This site on dihydrofolate reductase from Ichthyocystis poses a mixed chemical problem. Leucine and aromatic side chains form a greasy surface, while basic residues and loop backbone lie beside it, so a binder has to cover nonpolar area without stranding polar groups away from water.

Target sequence: MLSMIACCSRNRVIGRDGKIPWRLPADLSFFKRKTMGSAVLMGRFTWESLGGYILSGRDMVVVTSLPKSMSPSGVNFVSSPEDAVILVNGAKPIFIMGGARLYAWGLIYAKDLFLTEIHEDYEGDVVFPALTDSWYECSREEGSEPYFEHKFDFVHYHNRSPLPVCGGRR

Starting design, a helical minibinder of 67 residues: DNAEQAYVLYDLASEHGLFSDKIAFIILDVVDETPVETVKGLIDAFKNGEDPKEVLERLKKLYEENQ

In silico complex, binder last:
Amino acid sequence: MLSMIACCSRNRVIGRDGKIPWRLPADLSFFKRKTMGSAVLMGRFTWESLGGYILSGRDMVVVTSLPKSMSPSGVNFVSSPEDAVILVNGAKPIFIMGGARLYAWGLIYAKDLFLTEIHEDYEGDVVFPALTDSWYECSREEGSEPYFEHKFDFVHYHNRSPLPVCGGRR
Amino acid sequence: DNAEQAYVLYDLASEHGLFSDKIAFIILDVVDETPVETVKGLIDAFKNGEDPKEVLERLKKLYEENQ
């Protein structure tokens, strides 16, 4: 099972200067609950923003051109998102956690998107890509964070027509 | 309450220029896995003007102990 998980502003910002622009523990708690026991797939810049932090209870997979011999303990380097799917080999769910290039790939191949939508505009330099016509909203639940000044929802989108990963190999 | 404590720690770390995505994940795990009274002690240390970097190191040590 291949999914995406993200949090974006009303104007679709997901990052600013290599950081999450908001302070929203409820979203990180949701992320932890959804991804626990799964593989999490990220690009090199997302992995670098974690500063070497290992997400407890998740298998960390990083798409990078760096050699596998350079991967730190507890992290798996792969050269492509397709190789991450091969590495996990159906043993557990995979969640794409960013950045924008992996989300764009995931719009083609993932079955599900868990998108937290904040009801305010933020400044940022990275945005979540626009959903294609195959994606539709399955559910929407109002989030709660007593000290966060904006409303937000946890939204679940489903892809009607995910392409098979590795379907082009010959 | 755990949600309030996480938000307060995010805000305090940010005020002192110490907030990062790494620290956000660490704070969440510590708040989830550490007794409320111990987390309150960290919050009070920030508010009482203890060195923010030293308080952050105490938070990181709690995270490591919970692993």
């Amino acid at each position: 099972m291949l999914s995406m998980i993200a949090c974006c502003s009303r104007n679709r910002v997901i990052g600013r200067d290599g950081k999450i622009p908001w302070r929203l523990p409820a979203d990180l708690s949701f992320f932890k609950r959804k991804t626990m026991g799964s593989a999490v797939l990220m690009g090199r810049f997302t992995w670098e923003s974690l500063g070497g932090y290992i997400l407890s209870g998740r298998d960390m997979v990083v798409v990078t051109s760096l050699p596998k011999s350079m991967s730190p303990s507890g992290v798996n380097f792969v050269s492509s998102p397709e190789d991450a799917v091969i590495l996990v080999n159906g043993a557990k769910p995979i969640f794409i956690m960013g950045g924008a290039r992996l989300y764009a790939w995931g719009l083609i191949y993932a079955k599900d998107l868990f998108l937290t939508e904040i009801h305010e505009d933020y400044e940022g330099d990275v945005v979540f890509p626009a959903l294609t016509d195959s994606w539709y909203e399955c559910s929407r639940e109002e989030g709660s964070e007593p000290y966060f000044e904006h409303k937000f929802d946890f939204v679940h989108y489903h892809n009607r027509s995910p392409l098979p990963v590795c379907g082009g190999r010959r | 309450d755990n949600a309030e404590q996480a938000y307060v720690l995010y805000d305090l770390a940010s005020e002192h220029g110490l907030f990062s995505d790494k620290i956000a994940f660490i704070i969440l795990d510590v708040v989830d896995e550490t007794p409320v009274e111990t987390v309150k002690g960290l919050i009070d240390a920030f508010k009482n003007g203890e060195d923010p970097k030293e308080v952050l190191e105490r938070l990181k040590k709690l995270y490591e102990e919970n692993q």

All structures and binding outcomes here are computed, and none has been checked by experiment.

## Round 1: S14R

With S14R installed, the design is predicted to be a far inferior binder. S14, on binder helix 1, rests against target R23, whereas the variant cannot be placed reliably on the target. A long cationic side chain probably crowds and repels that arginine. The starting design remains the current lead.

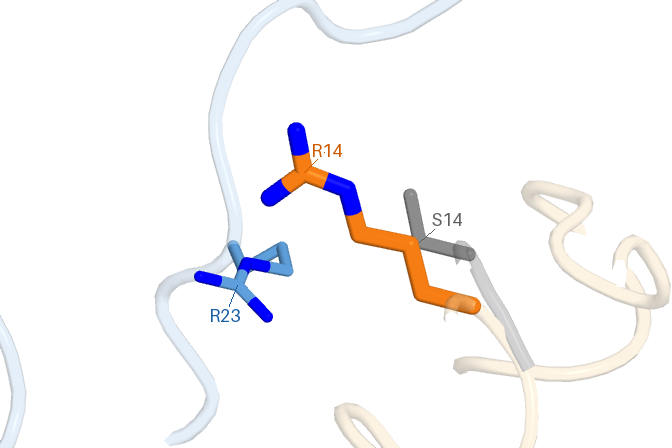
S14R beside target R23, with the old side chain in gray, the new one in orange and the target in blue. Throughout, dashed lines are the polar contacts of just the one model drawn; the discussion ignores those that don't recur across predictions.

## Round 2: D29H

Relative to the current lead, D29H gives a much poorer predicted binder. D29, on binder helix 2, forms a salt bridge with target K32 and a hydrogen bond with target Y53. Histidine is bulkier and lacks the negative charge, which may explain why no dependable binding mode emerges.

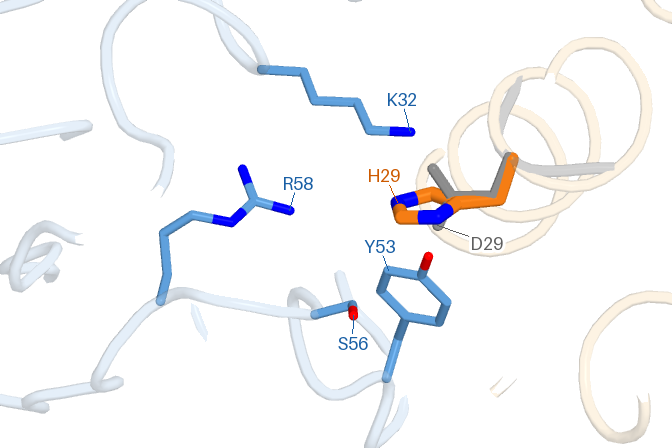
D29H, overlaid on the earlier design's pose, with target K32, Y53, S56 and R58.

## Round 3: D29S

When D29S goes into the binder, predicted affinity falls sharply, and the complex is again uncertain. Serine is small, so bulk alone cannot account for the losses at this position. Its neutral hydroxyl cannot form the salt bridge to target K32 and may not reach target Y53.

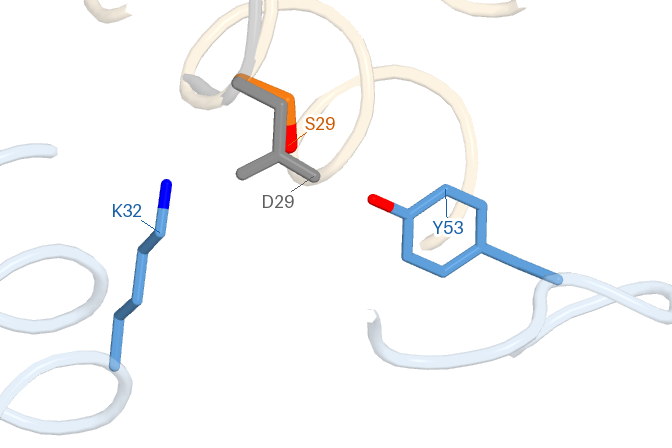
D29S, overlaid on the earlier design's pose, with target K32 and Y53.

## Round 4: D29E

With D29E in place, the design is expected to bind far worse. Glutamate keeps the charge and adds only a methylene, yet it too yields no trustworthy complex. Together, the substitutions suggest that target K32 and Y53 need a carboxylate at the reach of aspartate. Binder D29 stays.

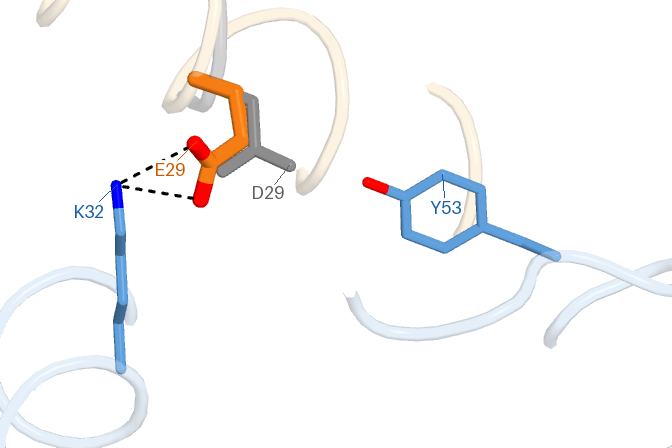
D29E beside target K32 and Y53.

## Round 5: Y10K+L28D

Compared with the current lead, Y10K+L28D makes a much poorer predicted binder. Binder Y10 lies against target R23, P25 and L28, while the binder's own L28 meets target L28, S29 and K32. The variant's placement is unresolved. Both substitutions put charge where nonpolar atoms pack, and either could be responsible.

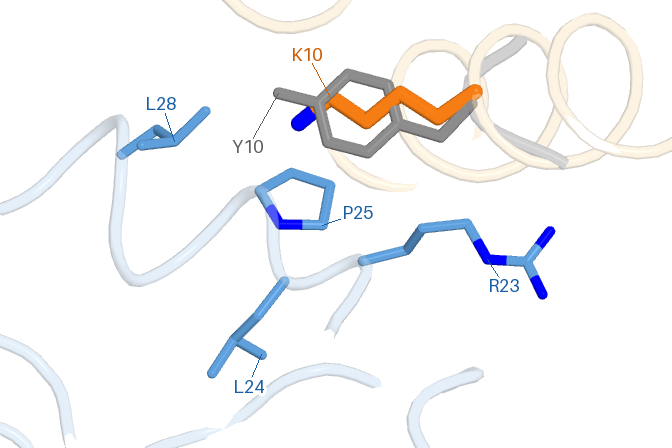
Y10K, overlaid on the earlier design's pose, with target R23, L24, P25 and L28.

## Round 6: K22V+D29E

On introducing K22V+D29E, modelled affinity drops steeply. Binder K22, on helix 2, runs along target L50, G51 and Y53 and hydrogen-bonds to the G51 backbone, which a valine side chain cannot do. No reliable complex results, but D29E has that effect alone, so the cost of valine is unknown.

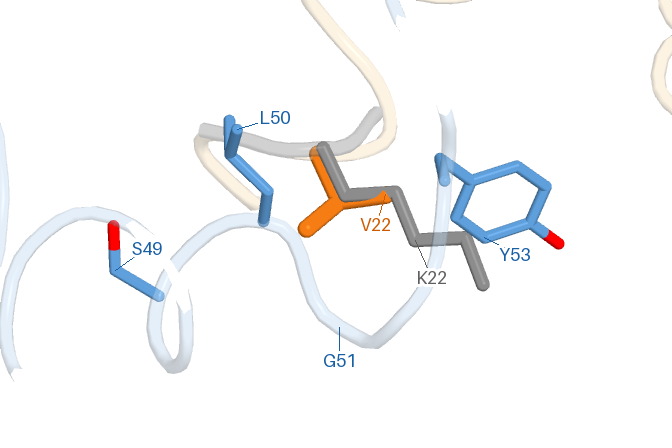
K22V beside target S49, L50, G51 and Y53.

## Round 7: D21P

With D21P installed, the design is predicted to be a roughly equivalent binder. D21, on binder helix 2, contacts target K19 and I20 and hydrogen-bonds to the I20 backbone. Proline gives up that bond and sits against target I20 and S49, while binder Y7 gains contact with target R23. The new packing may offset the lost bond, and the current lead is unchanged.

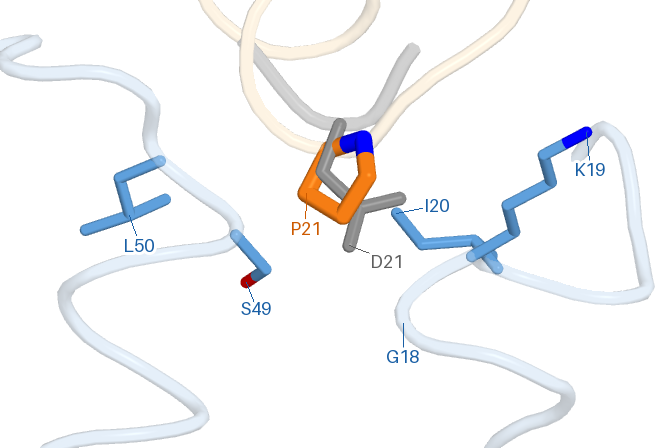
D21P among target G18, K19, I20, S49 and L50.

## Round 8: A24N+F25V

Relative to the current lead, A24N+F25V gives a far weaker computed binder. On binder helix 2, F25 nestles among target L28, F31, L50, Y53 and L55, and A24 just grazes target L28. The variant has no well-defined fit. Valine probably underfills this hydrophobic pocket and asparagine brings an amide to its edge, but their effects cannot be separated.

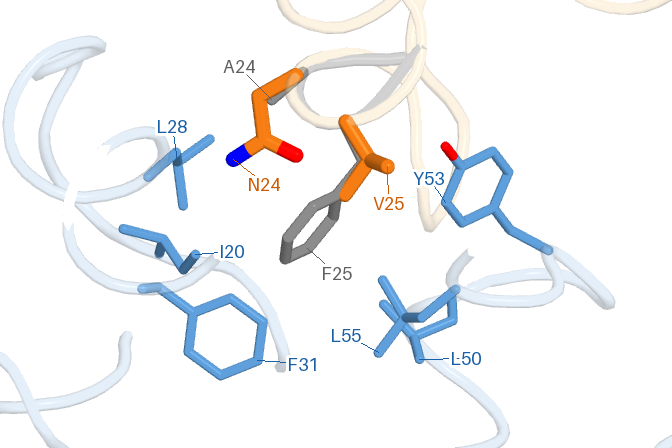
A24N+F25V, overlaid on the earlier design's pose, with target I20, L28, F31, L50, Y53 and L55.

## Round 9: A3L

When A3L goes into the binder, predicted affinity rises sharply. A3, early in binder helix 1, only brushes target E145, whereas leucine reaches P25 and A26 on a target helix. Binder Y7 also gains contact with target E145, and binder E4 loses its hydrogen bond to target Y147. The newly buried nonpolar surface plausibly outweighs that loss. This variant becomes the current lead.

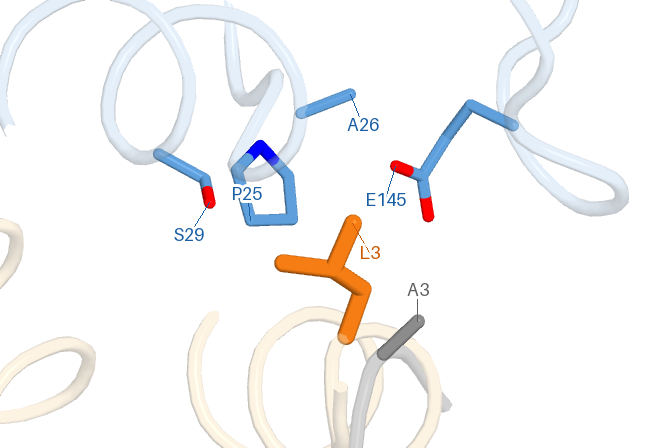
A3L beside target P25, A26, S29 and E145.

## Round 10: S14I+F19Y

Carrying S14I+F19Y, the design is expected to be a far inferior binder. In the current lead, S14 hydrogen-bonds to target R23, and the binder's loop residue F19 leans on the same arginine. Isoleucine keeps contact without the bond, and tyrosine only skims target W22 and R23. Binder K22 gains contact with target L50, but binder Y7 loses its bond to the target Y147 backbone. A looser hold on R23 is a likely cause, though neither substitution is tested alone.

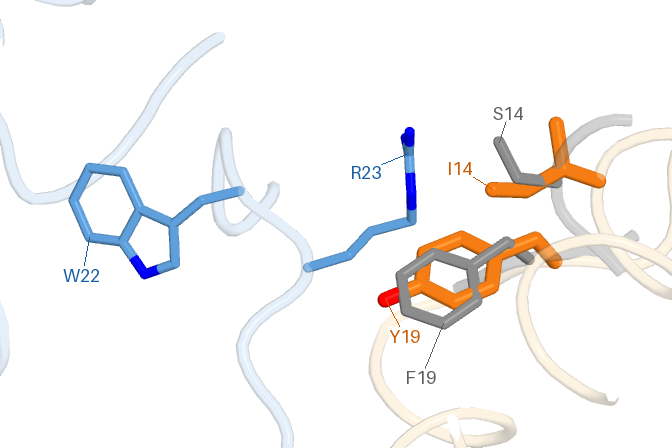
S14I+F19Y beside target W22 and R23.

## Round 11: Y10M

Against the current lead, Y10M yields a comparable predicted binder. Binder Y10 covers target R23 and P25, and methionine keeps only P25. Binder E4 regains its hydrogen bond to target Y147 as binder Y7 leaves target E145. A flexible nonpolar chain appears adequate here, but it is not adopted.

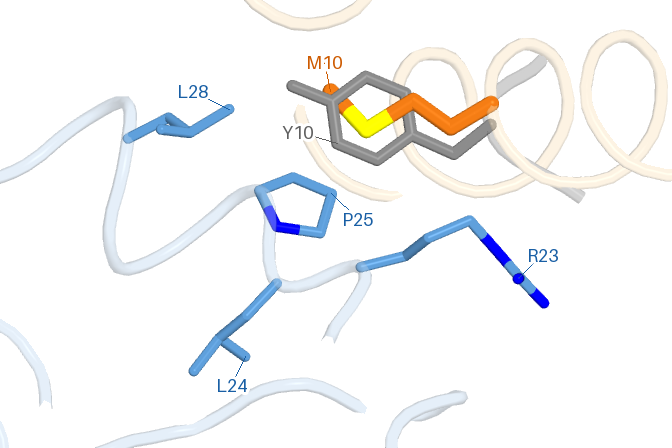
Y10M beside target R23, L24, P25 and L28.

## Round 12: K22R+I26L

Once K22R+I26L is introduced, computed affinity rises. Binder K22 touches target G51 and Y53 and bonds to the G51 backbone; arginine lies along target L50 and Y53, without that bond in this model. Binder residue 26 meets target Y53 as either isomer. These contacts do not clearly explain the gain, which belongs to the pair. Both substitutions join A3L in the current lead.

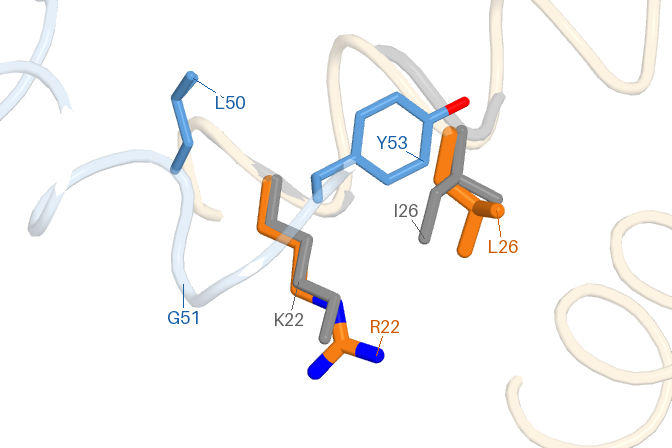
K22R+I26L beside target L50, G51 and Y53.

## Round 13: L3Y+A24L

With L3Y+A24L installed, the design is predicted to bind far more poorly. Binder L3 fits against target P25 and A26, and binder A24 lies at the fringe of target L28. Enlarging both leaves no credible arrangement with the target. Crowding at either position could be the reason, and both stay as they were.

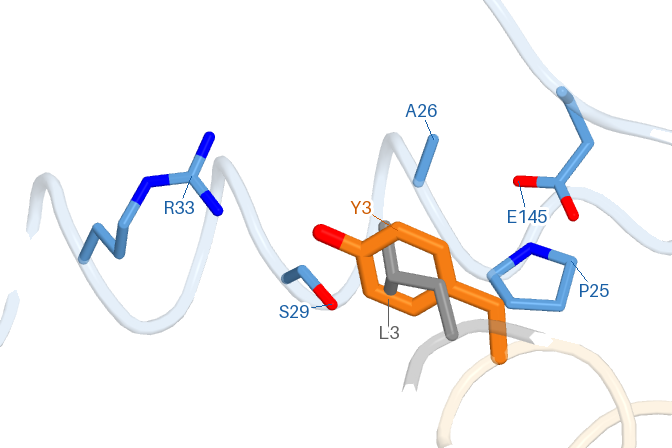
L3Y beside target P25, A26, S29, R33 and E145.

## Round 14: Y10M+L26I

Relative to the current lead, Y10M+L26I makes an about equivalent predicted binder. Here methionine retains the tyrosine's contacts with target R23 and P25, isoleucine still meets target Y53, and binder Y7 picks up target R23. Both positions seem to tolerate these nonpolar exchanges. The current lead keeps Y10 and L26.

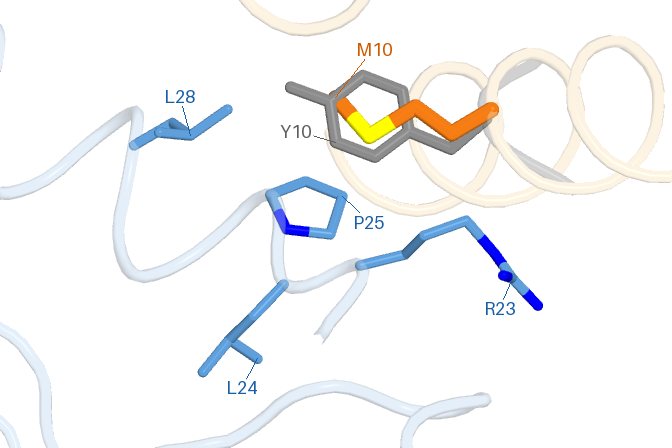
Y10M with target R23, L24, P25 and L28.

## Round 15: Y7Q

When Y7Q goes into the binder, predicted affinity rises. Y7, on binder helix 1, contacts target P25, E145 and Y147 and hydrogen-bonds to the Y147 backbone. Glutamine stays against P25 and Y147 but bonds to the target R23 backbone instead. Its slimmer amide may suit the space between these target loops better than a ring does. Y7Q is carried into the current lead.

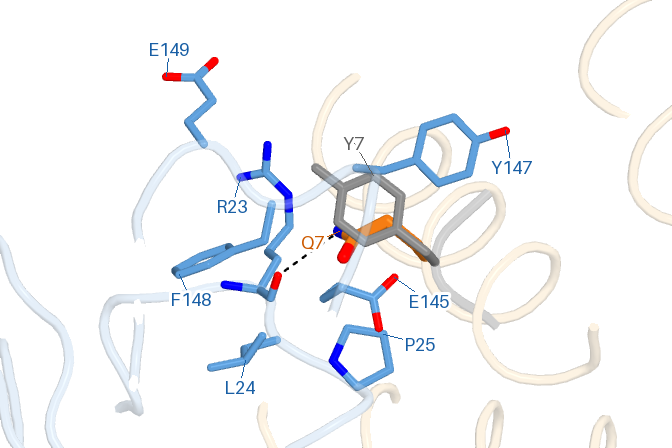
Y7Q among target R23, P25, E145 and Y147.

## Round 16: D21N

With D21N in place, the design is expected to bind about equally well. Binder D21 now contacts target K19, I20 and S49, hydrogen-bonding to S49 and the I20 backbone. Asparagine keeps those bonds and also engages the target G18 backbone, while binder R22 loses its packing against target L50 and G51. These changes may cancel, and D21 is retained.

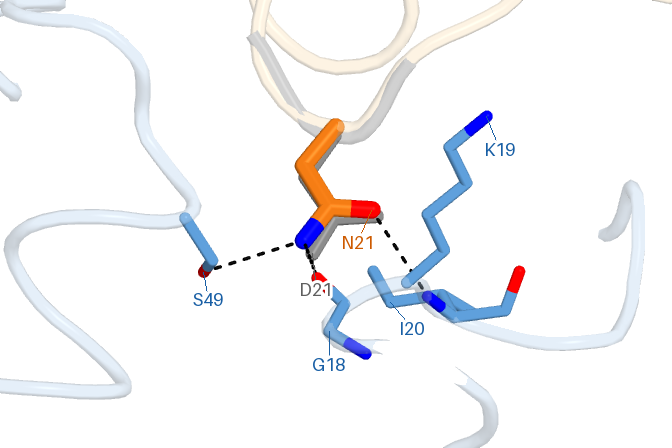
D21N beside target G18, K19, I20 and S49.

## Round 17: D21V

Compared with the current lead, D21V gives a similar predicted binder. Valine touches target K19, I20 and S49 with none of the aspartate's hydrogen bonds. As with proline and asparagine, little changes, which suggests that polar bonds here barely repay the cost of displacing water. The substitution is not kept.

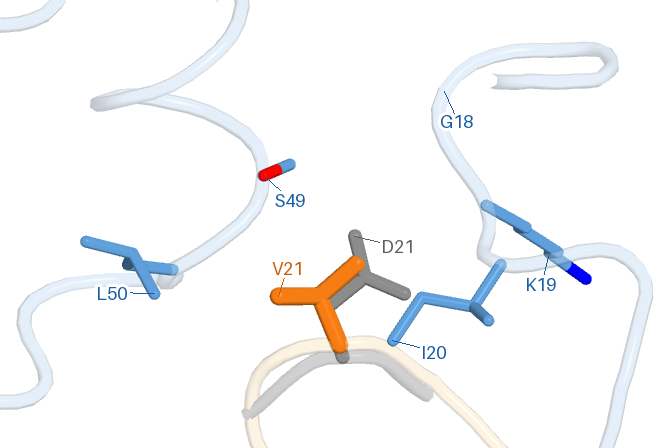
D21V among target G18, K19, I20, S49 and L50.

## The best design and what the target wants

The best design is the one from round 15, carrying A3L+Y7Q+K22R+I26L. It is predicted to bind far better than the starting design, and its interface is modelled with confidence.

Final sequence: DNLEQAQVLYDLASEHGLFSDRIAFLILDVVDETPVETVKGLIDAFKNGEDPKEVLERLKKLYEENQ

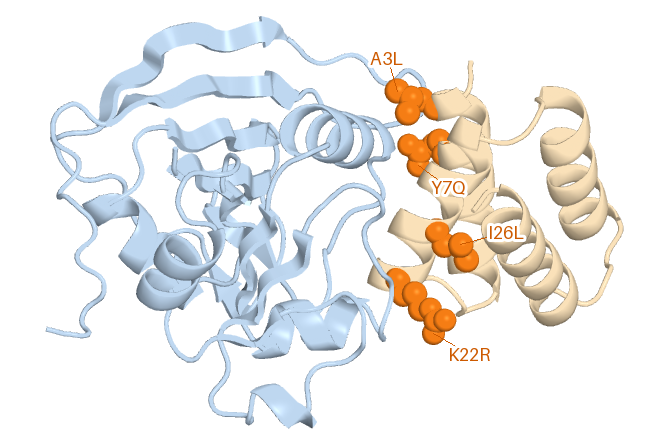
The whole final complex, with the target in pale blue, the binder in pale orange and the side chains that differ from the start as orange spheres.

On binder helix 2, the predictions favor a hydrophobic center with a precisely placed acid beside it. F25 occupies the pocket formed by target L28, F31, L50, Y53 and L55, flanked by binder L28 and the R22 and L26 pair. Binder position 29 calls for aspartate to engage target K32 and Y53, and binder D32 also pairs with that lysine.

On binder helix 1, they favor leucine at position 3 against target P25 and A26, and glutamine at position 7 to reach the target R23 backbone. That arginine is also held by the binder's acidic D11, small polar S14 and loop residue F19. Binder position 10 accepts tyrosine or methionine, and position 21 accepts aspartate, asparagine, proline or valine.

The predictions argue against arginine at binder position 14 and against histidine, serine or even glutamate at 29. On the less specific evidence of paired substitutions, they also disfavor adding charge at 10 and 28, shrinking 25 while making 24 polar, enlarging 3 and 24 together, and combining isoleucine at 14 with tyrosine at 19.